# Design review: a minibinder for a DUF2513 domain-containing protein

The site on this Lachnospiraceae DUF2513 domain-containing protein posed a problem of mixed chemistry. A binder had to cover exposed aromatic, methionine and proline side chains, satisfy the backbone along a strand edge, and accommodate the charged residues around them.

Target sequence: MKLNPECIRDILFEIESETSFGISFEYEPTRGKVAERLQKYEPEEVFYHIKQCELNGYLYNVSWYMDPSCMVTDLMPKAHSFLSDIREDTNWSKTKEISKKVGSASLNALTEIATGVISSLIQKQLGLQ

Starting binder, 84 residues: QSLAELRAEFDAKMEIMAATFQELAKEKGRKIVQPVDDPDDADDRPYGLKVDMEDPEVIKVFYEALKELYKLRKLIEAAEAALQ

Co-folded model of the target and the binder:
């Protein structure tokens, strides 16, 4: 399946919003328990992108269940940094634009590009560009 | 199809999927790992059974189960809405 950056962003923001001390994120599409932010995606797409986030070290303690569903205990620091970098819509738009221009669809490339967008803004604020 | 018939079909397919996952685990010399139970929080979740999403055969069955059960979930939701 082709990587969808919007689905990745929505998954990570939803996990951020639902997780806290002692509270995990759950995704249970066959039981009708789907957060509004994720309802626009087919469950196959959501599960695919959750797995991609897990494999790339964005998620802490993912459990997969046979009903089928999954649970995520928390975000890894890498995911928190990524969300911080793209939280402003203009930064997200620049990140997606650059990702498309370089022809990269990898999650690691998205993270590196987001860091570069923030670095550019910091340099502008300090009068270095 | 009535709502009761759809719910029965969902439950029947869930039992088939549970048996399929257990057979896969047995063939690979593994146990299905039971999650930590909360008996008061286990309604409609007959399957706190964890699956190994590193195994290509398990992944295949997971997505096959998803297709069948999600289709039935959508039909159940439509039937519930029609009773409003």

All structures and outcomes here were predicted by a structural model and, though plausible, were not verified experimentally.

In the starting design, a binder loop hydrogen-bonded to the backbone of target Trp64 and Met66. Helix 1 covered the Met66 side chain, while helix 2 stretched from target Phe47 to Thr30. Each variant was made from and compared with the reference, the best design up to that point.

## K50R + L69D

K50R + L69D ranked far lower than the starting design. Binder Lys50, in the loop, had rested against target Tyr65, and Leu69 of helix 2 against target Thr30. The variant could not be placed reliably, so its contacts offered no explanation.

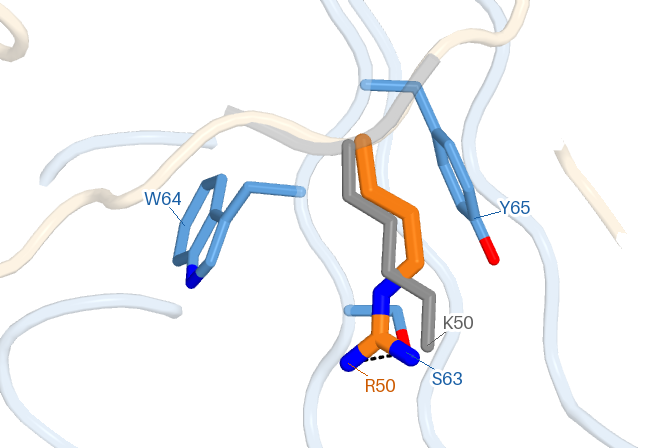
K50R beside target Ser63, Trp64 and Tyr65, with the old side chain gray, the new one orange and target residues blue. These views use one predicted model apiece and draw its polar contacts as dashes; a bond that most other predictions lack is treated as absent in the text.

## P35L + F62A

P35L + F62A also ranked far lower, with no dependable pose. Binder Pro35, in the loop, had lacked a steady target contact, whereas Phe62 of helix 2 had nestled among target Phe47, Trp64 and Pro68. Removing that ring probably left a hydrophobic cavity, although replacing proline could also have loosened the loop.

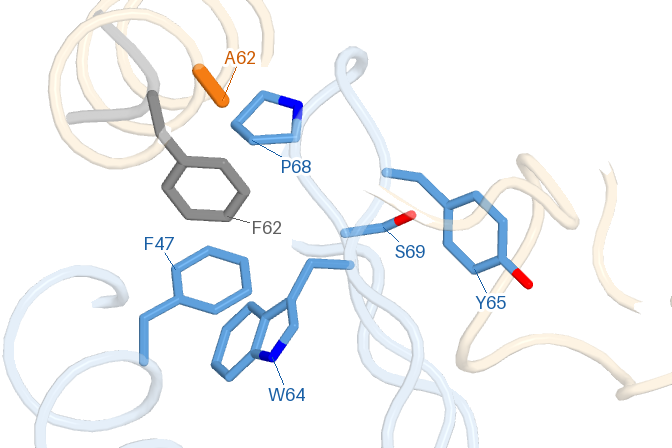
F62A, laid onto the earlier design's pose, near target Phe47, Trp64 and Pro68.

## A18L + R73Y

A18L + R73Y ranked about level with the reference and was not kept. In helix 1, Leu18 touched target Met66 as alanine had. In helix 2, Tyr73 gave up arginine's hydrogen bond to the target Thr30 backbone but lay along Thr30, Arg31 and Gly32, possibly an even trade.

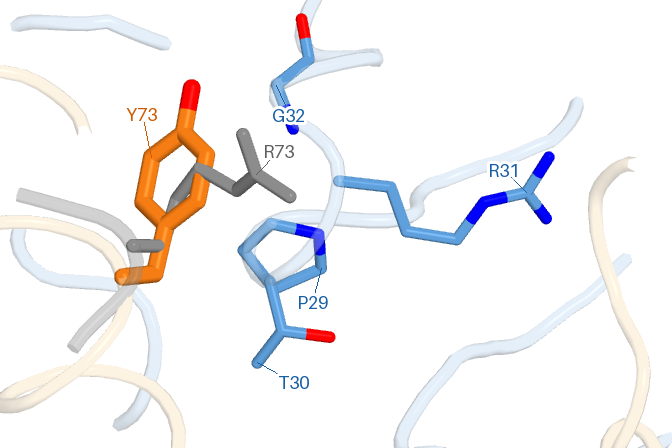
R73Y beside target Thr30, Arg31 and Gly32.

## G48K + L66T

With G48K + L66T, the design ranked higher. Binder Gly48 had only grazed target Tyr65; lysine at this loop position leaned on the ring and formed a salt bridge with target Glu26. In helix 2, the smaller Thr66 kept leucine's contacts with target Pro43 and Phe47 but dropped Glu44 and Pro68. Lysine's long, positively charged side chain plausibly suited an aromatic surface bordered by acids, though neither swap was tested alone. Both were carried forward in the new reference.

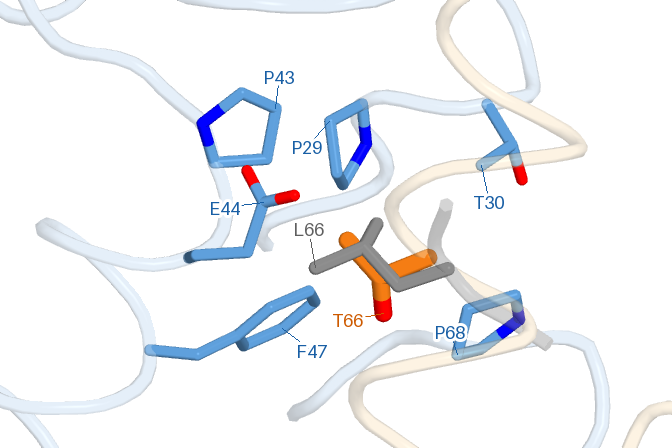
L66T near target Pro43, Glu44, Phe47 and Pro68.

## F21L + E77K

F21L + E77K ranked far lower than this new reference. Leu21 in helix 1 still met target Met66, while Lys77 in helix 2 lost glutamate's marginal contact with target Gly32. Aromatic rings interact favorably with methionine sulfur, so losing phenylalanine may have mattered even though the contact survived.

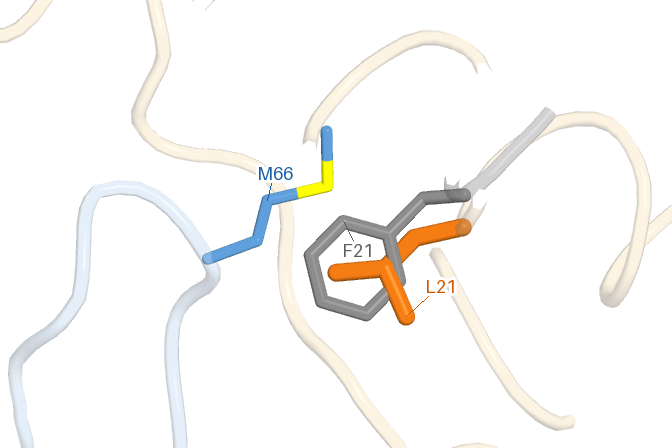
F21L beside target Met66.

## F21H + L69Q

The variant carrying F21H + L69Q ranked lower. Binder His21 remained against target Met66 and binder Gln69 against target Thr30, but both contacts now involved more polar side chains, which may have been costlier to bury. The binder's Val33 and Val36 also lost touch with target Met66 and Tyr65, respectively.

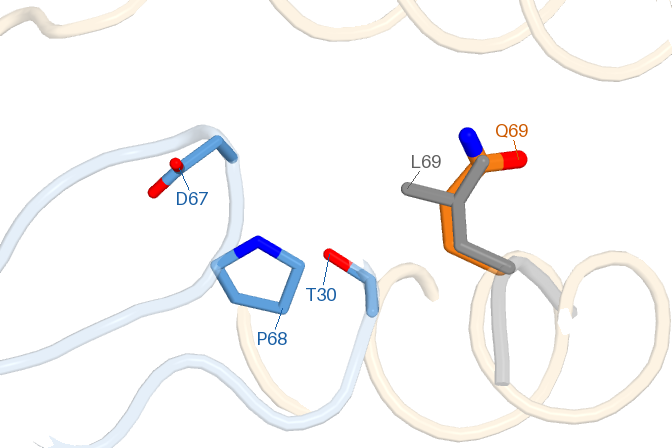
L69Q near target Thr30, Asp67 and Pro68.

## R45N + L49S

The loop swaps R45N + L49S left the ranking essentially unchanged and were not retained. Binder Asn45 replaced arginine's salt bridges to target Glu28 and Asp67 with a hydrogen bond to Asp67, while removing a positive charge near target Arg31. Binder Ser49 preserved leucine's contact and backbone hydrogen bond with target Met66, suggesting that a large side chain was dispensable there.

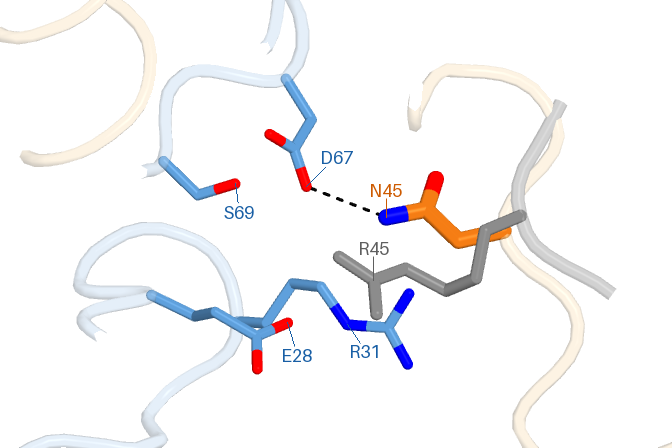
R45N among target Glu28, Arg31 and Asp67.

## F62M + Y70F

F62M + Y70F, both in helix 2, ranked much lower. Binder Phe70 kept tyrosine's contacts with target Pro29 and Pro43. Binder Met62, however, reached only target Pro68, losing Phe47 and Trp64. The likelier cause was that a flexible chain could not replace a ring in this aromatic cluster.

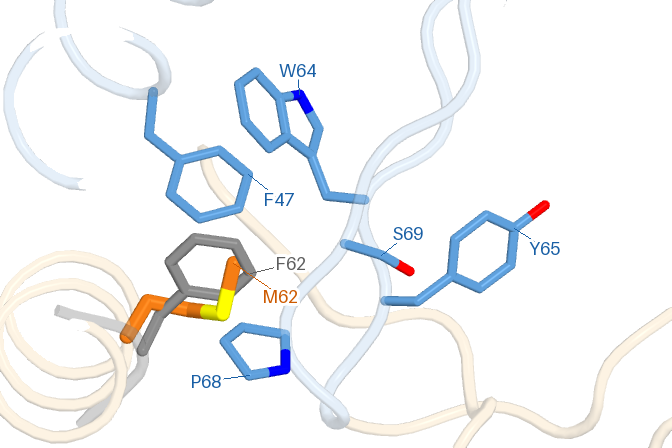
F62M near target Phe47, Trp64 and Pro68.

## K50I + M53V

A far lower ranking followed K50I + M53V. Binder Ile50 still touched target Tyr65. Binder Val53 contacted target Lys51 and Trp64, but the backbone hydrogen bond to Lys51 disappeared, as did the salt bridges of binder Arg45. Two beta-branched residues may have shifted the loop.

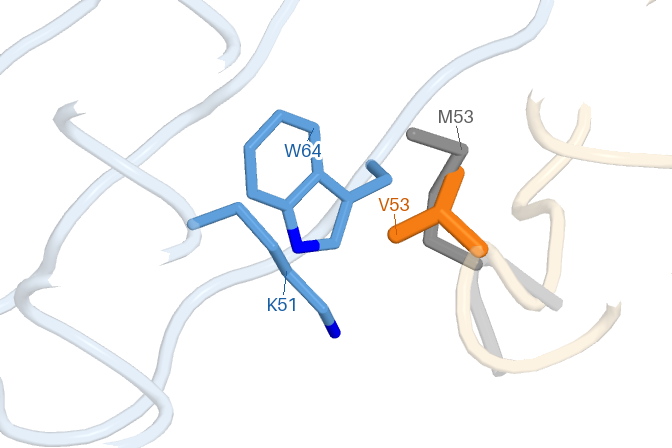
M53V beside target Lys51 and Trp64.

## Y63L + L69E

Y63L + L69E ranked far lower. Tyr63 of helix 2 had spanned target Glu44, Phe47 and Tyr48 and hydrogen-bonded to the Tyr48 backbone; leucine, shorter and lacking a hydroxyl, merely brushed Glu44. Binder Glu69 stayed against target Thr30 but brought negative charge toward an acidic region. Either change could have contributed.

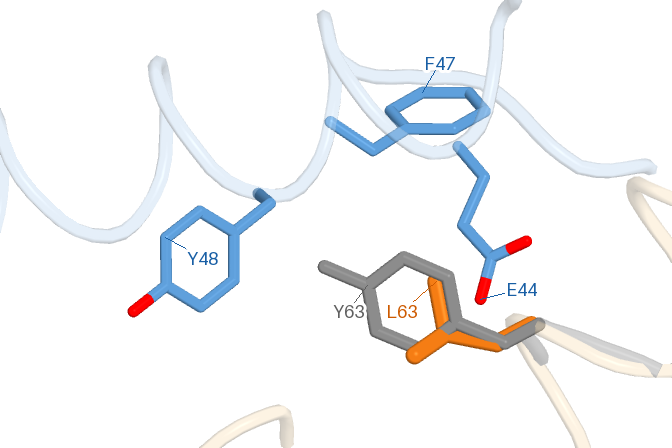
Y63L beside target Glu44, Phe47 and Tyr48.

## L49N + L69R

L49N + L69R likewise ranked far lower. Binder Asn49 retained the backbone pairing with target Met66, and binder Arg69 kept target Thr30 while adding a hydrogen bond to the Asp67 backbone. These contacts did not explain the drop, although binder Met17, Val33 and Val36 lost their hold on target Met66 or Tyr65.

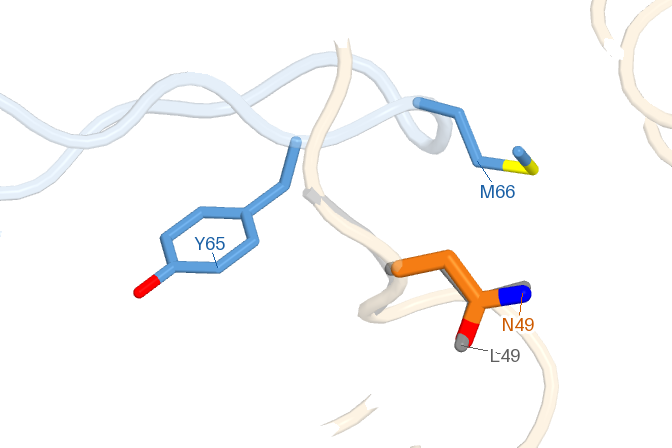
L49N beside target Tyr65 and Met66.

## M17I + R73I

Combining M17I + R73I gave a lower ranking. In helix 1, Ile17 scarcely reached target Met66, which methionine had contacted. Binder Ile73 still touched target Thr30 but lost arginine's hydrogen bond and its contact with target Gly32. Isoleucine may have been too short at both positions.

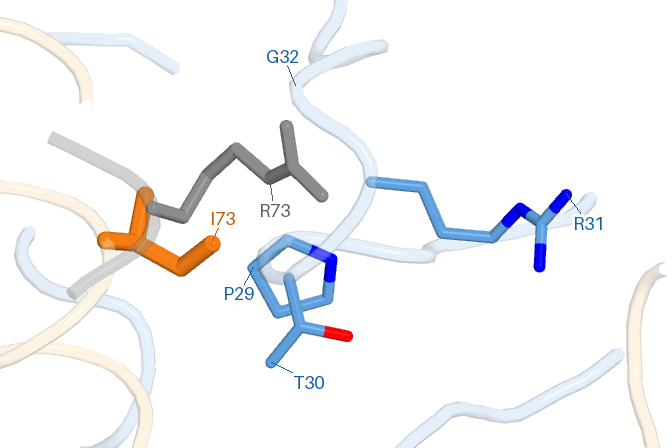
R73I beside target Thr30, Arg31 and Gly32.

## V51A + L69K

V51A + L69K ranked much lower. In the binder loop, Ala51 kept valine's backbone bond to target Trp64 and its contacts with Trp64, Tyr65 and Met66, but presumably filled less space. Binder Lys69 stayed on target Thr30 and added a hydrogen bond to the Asp67 backbone, perhaps too little to repay partial burial of a charge.

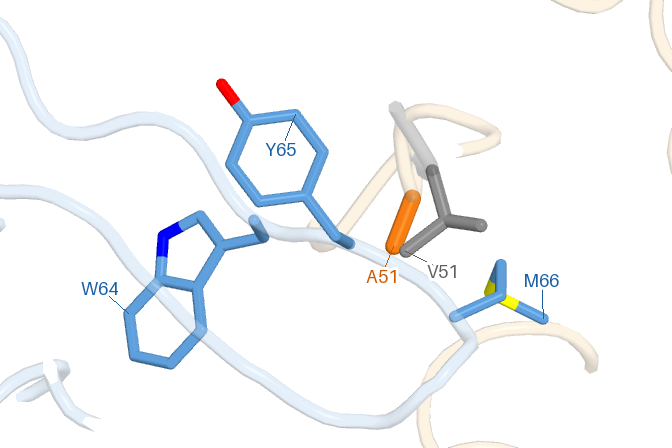
V51A beside target Trp64, Tyr65 and Met66.

## V51P + F62Q

V51P + F62Q ranked far lower and yielded no trustworthy placement. Proline lacks an amide hydrogen and could have disrupted the pairing of binder position 51 with target Trp64. Binder Gln62 substituted a polar amide for the ring that had met target Phe47, Trp64 and Pro68.

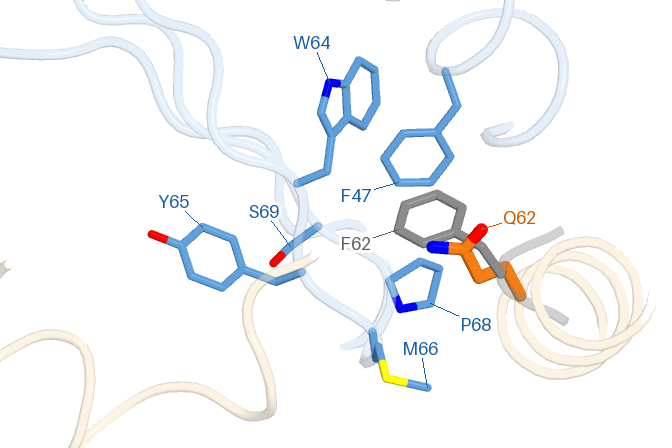
F62Q with target Phe47, Trp64 and Pro68.

## K48I + F62Y

With K48I + F62Y, the design ranked far lower. Binder Ile48 touched target Tyr65 and Asp67 but forfeited the Glu26 salt bridge. Binder Tyr62 kept phenylalanine's partners and added hydrogen bonds to the backbone of target Tyr65 and Ser69, while binder Tyr47 lost its backbone bond to target Asp67. The lost charge or crowding by the hydroxyl may have outweighed the new bonds.

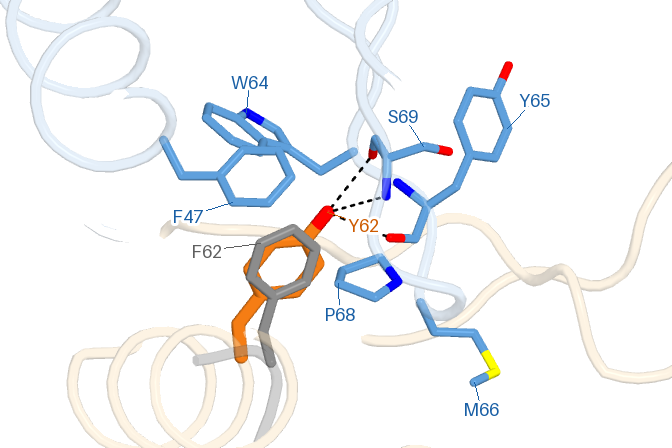
F62Y among target Phe47, Trp64, Tyr65, Pro68 and Ser69.

## R45Y + Y63L

R45Y + Y63L ranked lower than the reference. Binder Tyr45 stayed against target Arg31 without arginine's salt bridges, and binder Leu63 again only skimmed target Glu44. Since an earlier variant had tolerated losing those bridges, the missing ring and hydrogen bond of Tyr63 seemed the likelier cause.

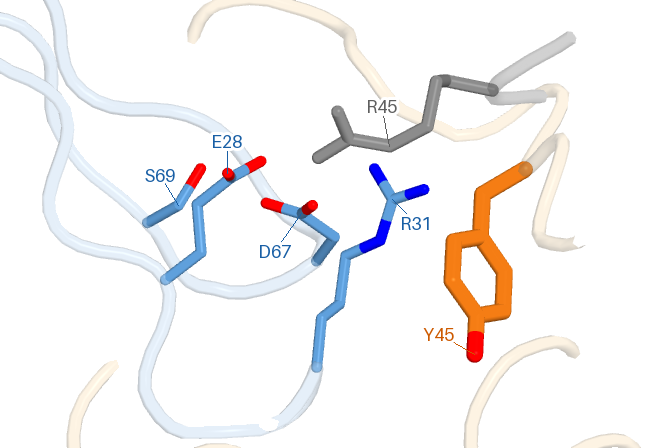
R45Y among target Glu28, Arg31 and Asp67.

## F21Y + R73F

F21Y + R73F ranked higher and became the reference. Binder Tyr21 maintained an aromatic ring against target Met66. Binder Phe73 surrendered the hydrogen bond to target Thr30 but lay across Thr30, Arg31 and Gly32, where a flat, uncharged face plausibly fitted. Tyrosine had made the same contacts in a variant that showed no gain, so the credit could not be assigned to either swap.

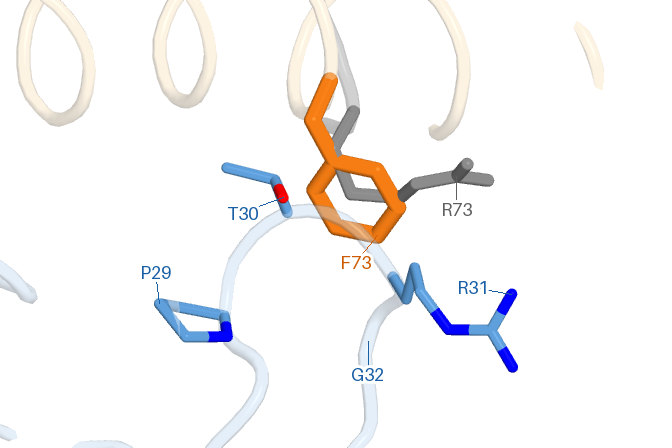
R73F beside target Thr30, Arg31 and Gly32.

## K50F + I59Y

Against that reference, K50F + I59Y ranked far lower. Binder Phe50 kept target Tyr65 and added Ser63, while position 59 in helix 2 remained at the fringe of the interface. Binder Met17 and Val33 lost target Met66, and binder Tyr47 lost its backbone bond to target Asp67, suggesting that the larger rings disturbed the fit.

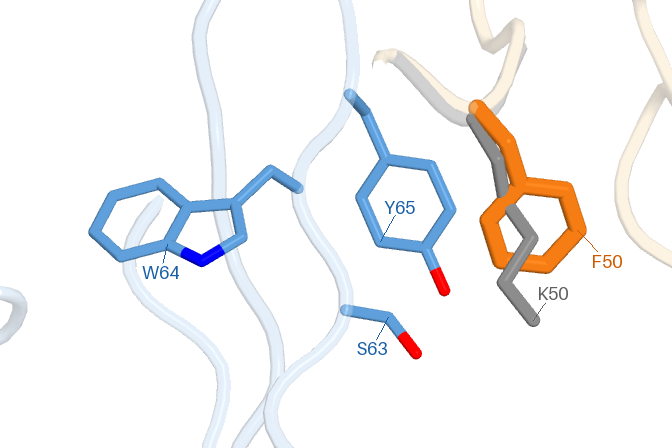
K50F beside target Ser63, Trp64 and Tyr65.

## The final design: F21Y + G48K + L66T + R73F

The best design carried F21Y + G48K + L66T + R73F. It ranked higher than the start and had a confidently predicted interface.

Final sequence: QSLAELRAEFDAKMEIMAATYQELAKEKGRKIVQPVDDPDDADDRPYKLKVDMEDPEVIKVFYEATKELYKLFKLIEAAEAALQ

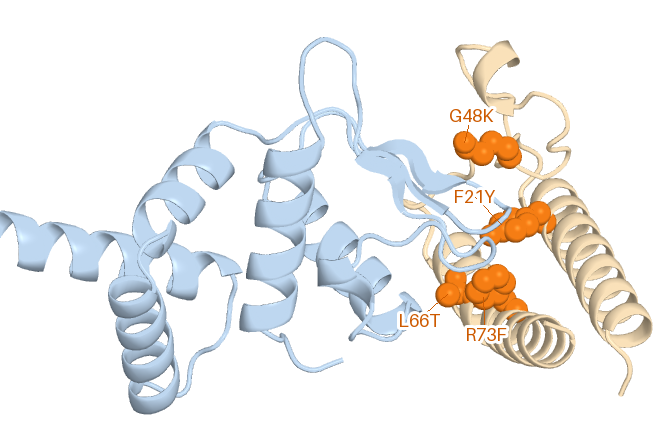
The final complex, with the target pale blue, the binder pale orange and side chains that differ from the start as orange spheres.

## What the predictions favored

Because swaps always came in pairs, these preferences remained inferences. The predictions favored a binder loop pairing its backbone at positions 47, 49 and 51 with target Asp67, Met66 and Trp64. That loop fared best with Val51 retained and with Lys48 and Lys50 against target Tyr65, although the Lys48 salt bridge was not evident in the final design. Binder positions 45 and 49 tolerated asparagine and serine together.

Around the loop, the predictions favored binder aromatics: Phe62 among target Phe47, Trp64 and Pro68; Tyr63 against target Phe47 and Tyr48; tyrosine or phenylalanine at 21 over target Met66; and Phe73 along target Thr30 to Gly32. A small threonine sufficed at binder position 66.

The changes to avoid were those seen only in lower-ranked variants, chiefly replacing binder Phe62, Tyr63, Lys50 or Val51, and making Leu69 polar or charged. Leu69 no longer contacted the target in the final design, so it may have supported the binder's own fold. Extra hydrogen bonds did not rescue variants that lost existing contacts along target Tyr65 to Asp67.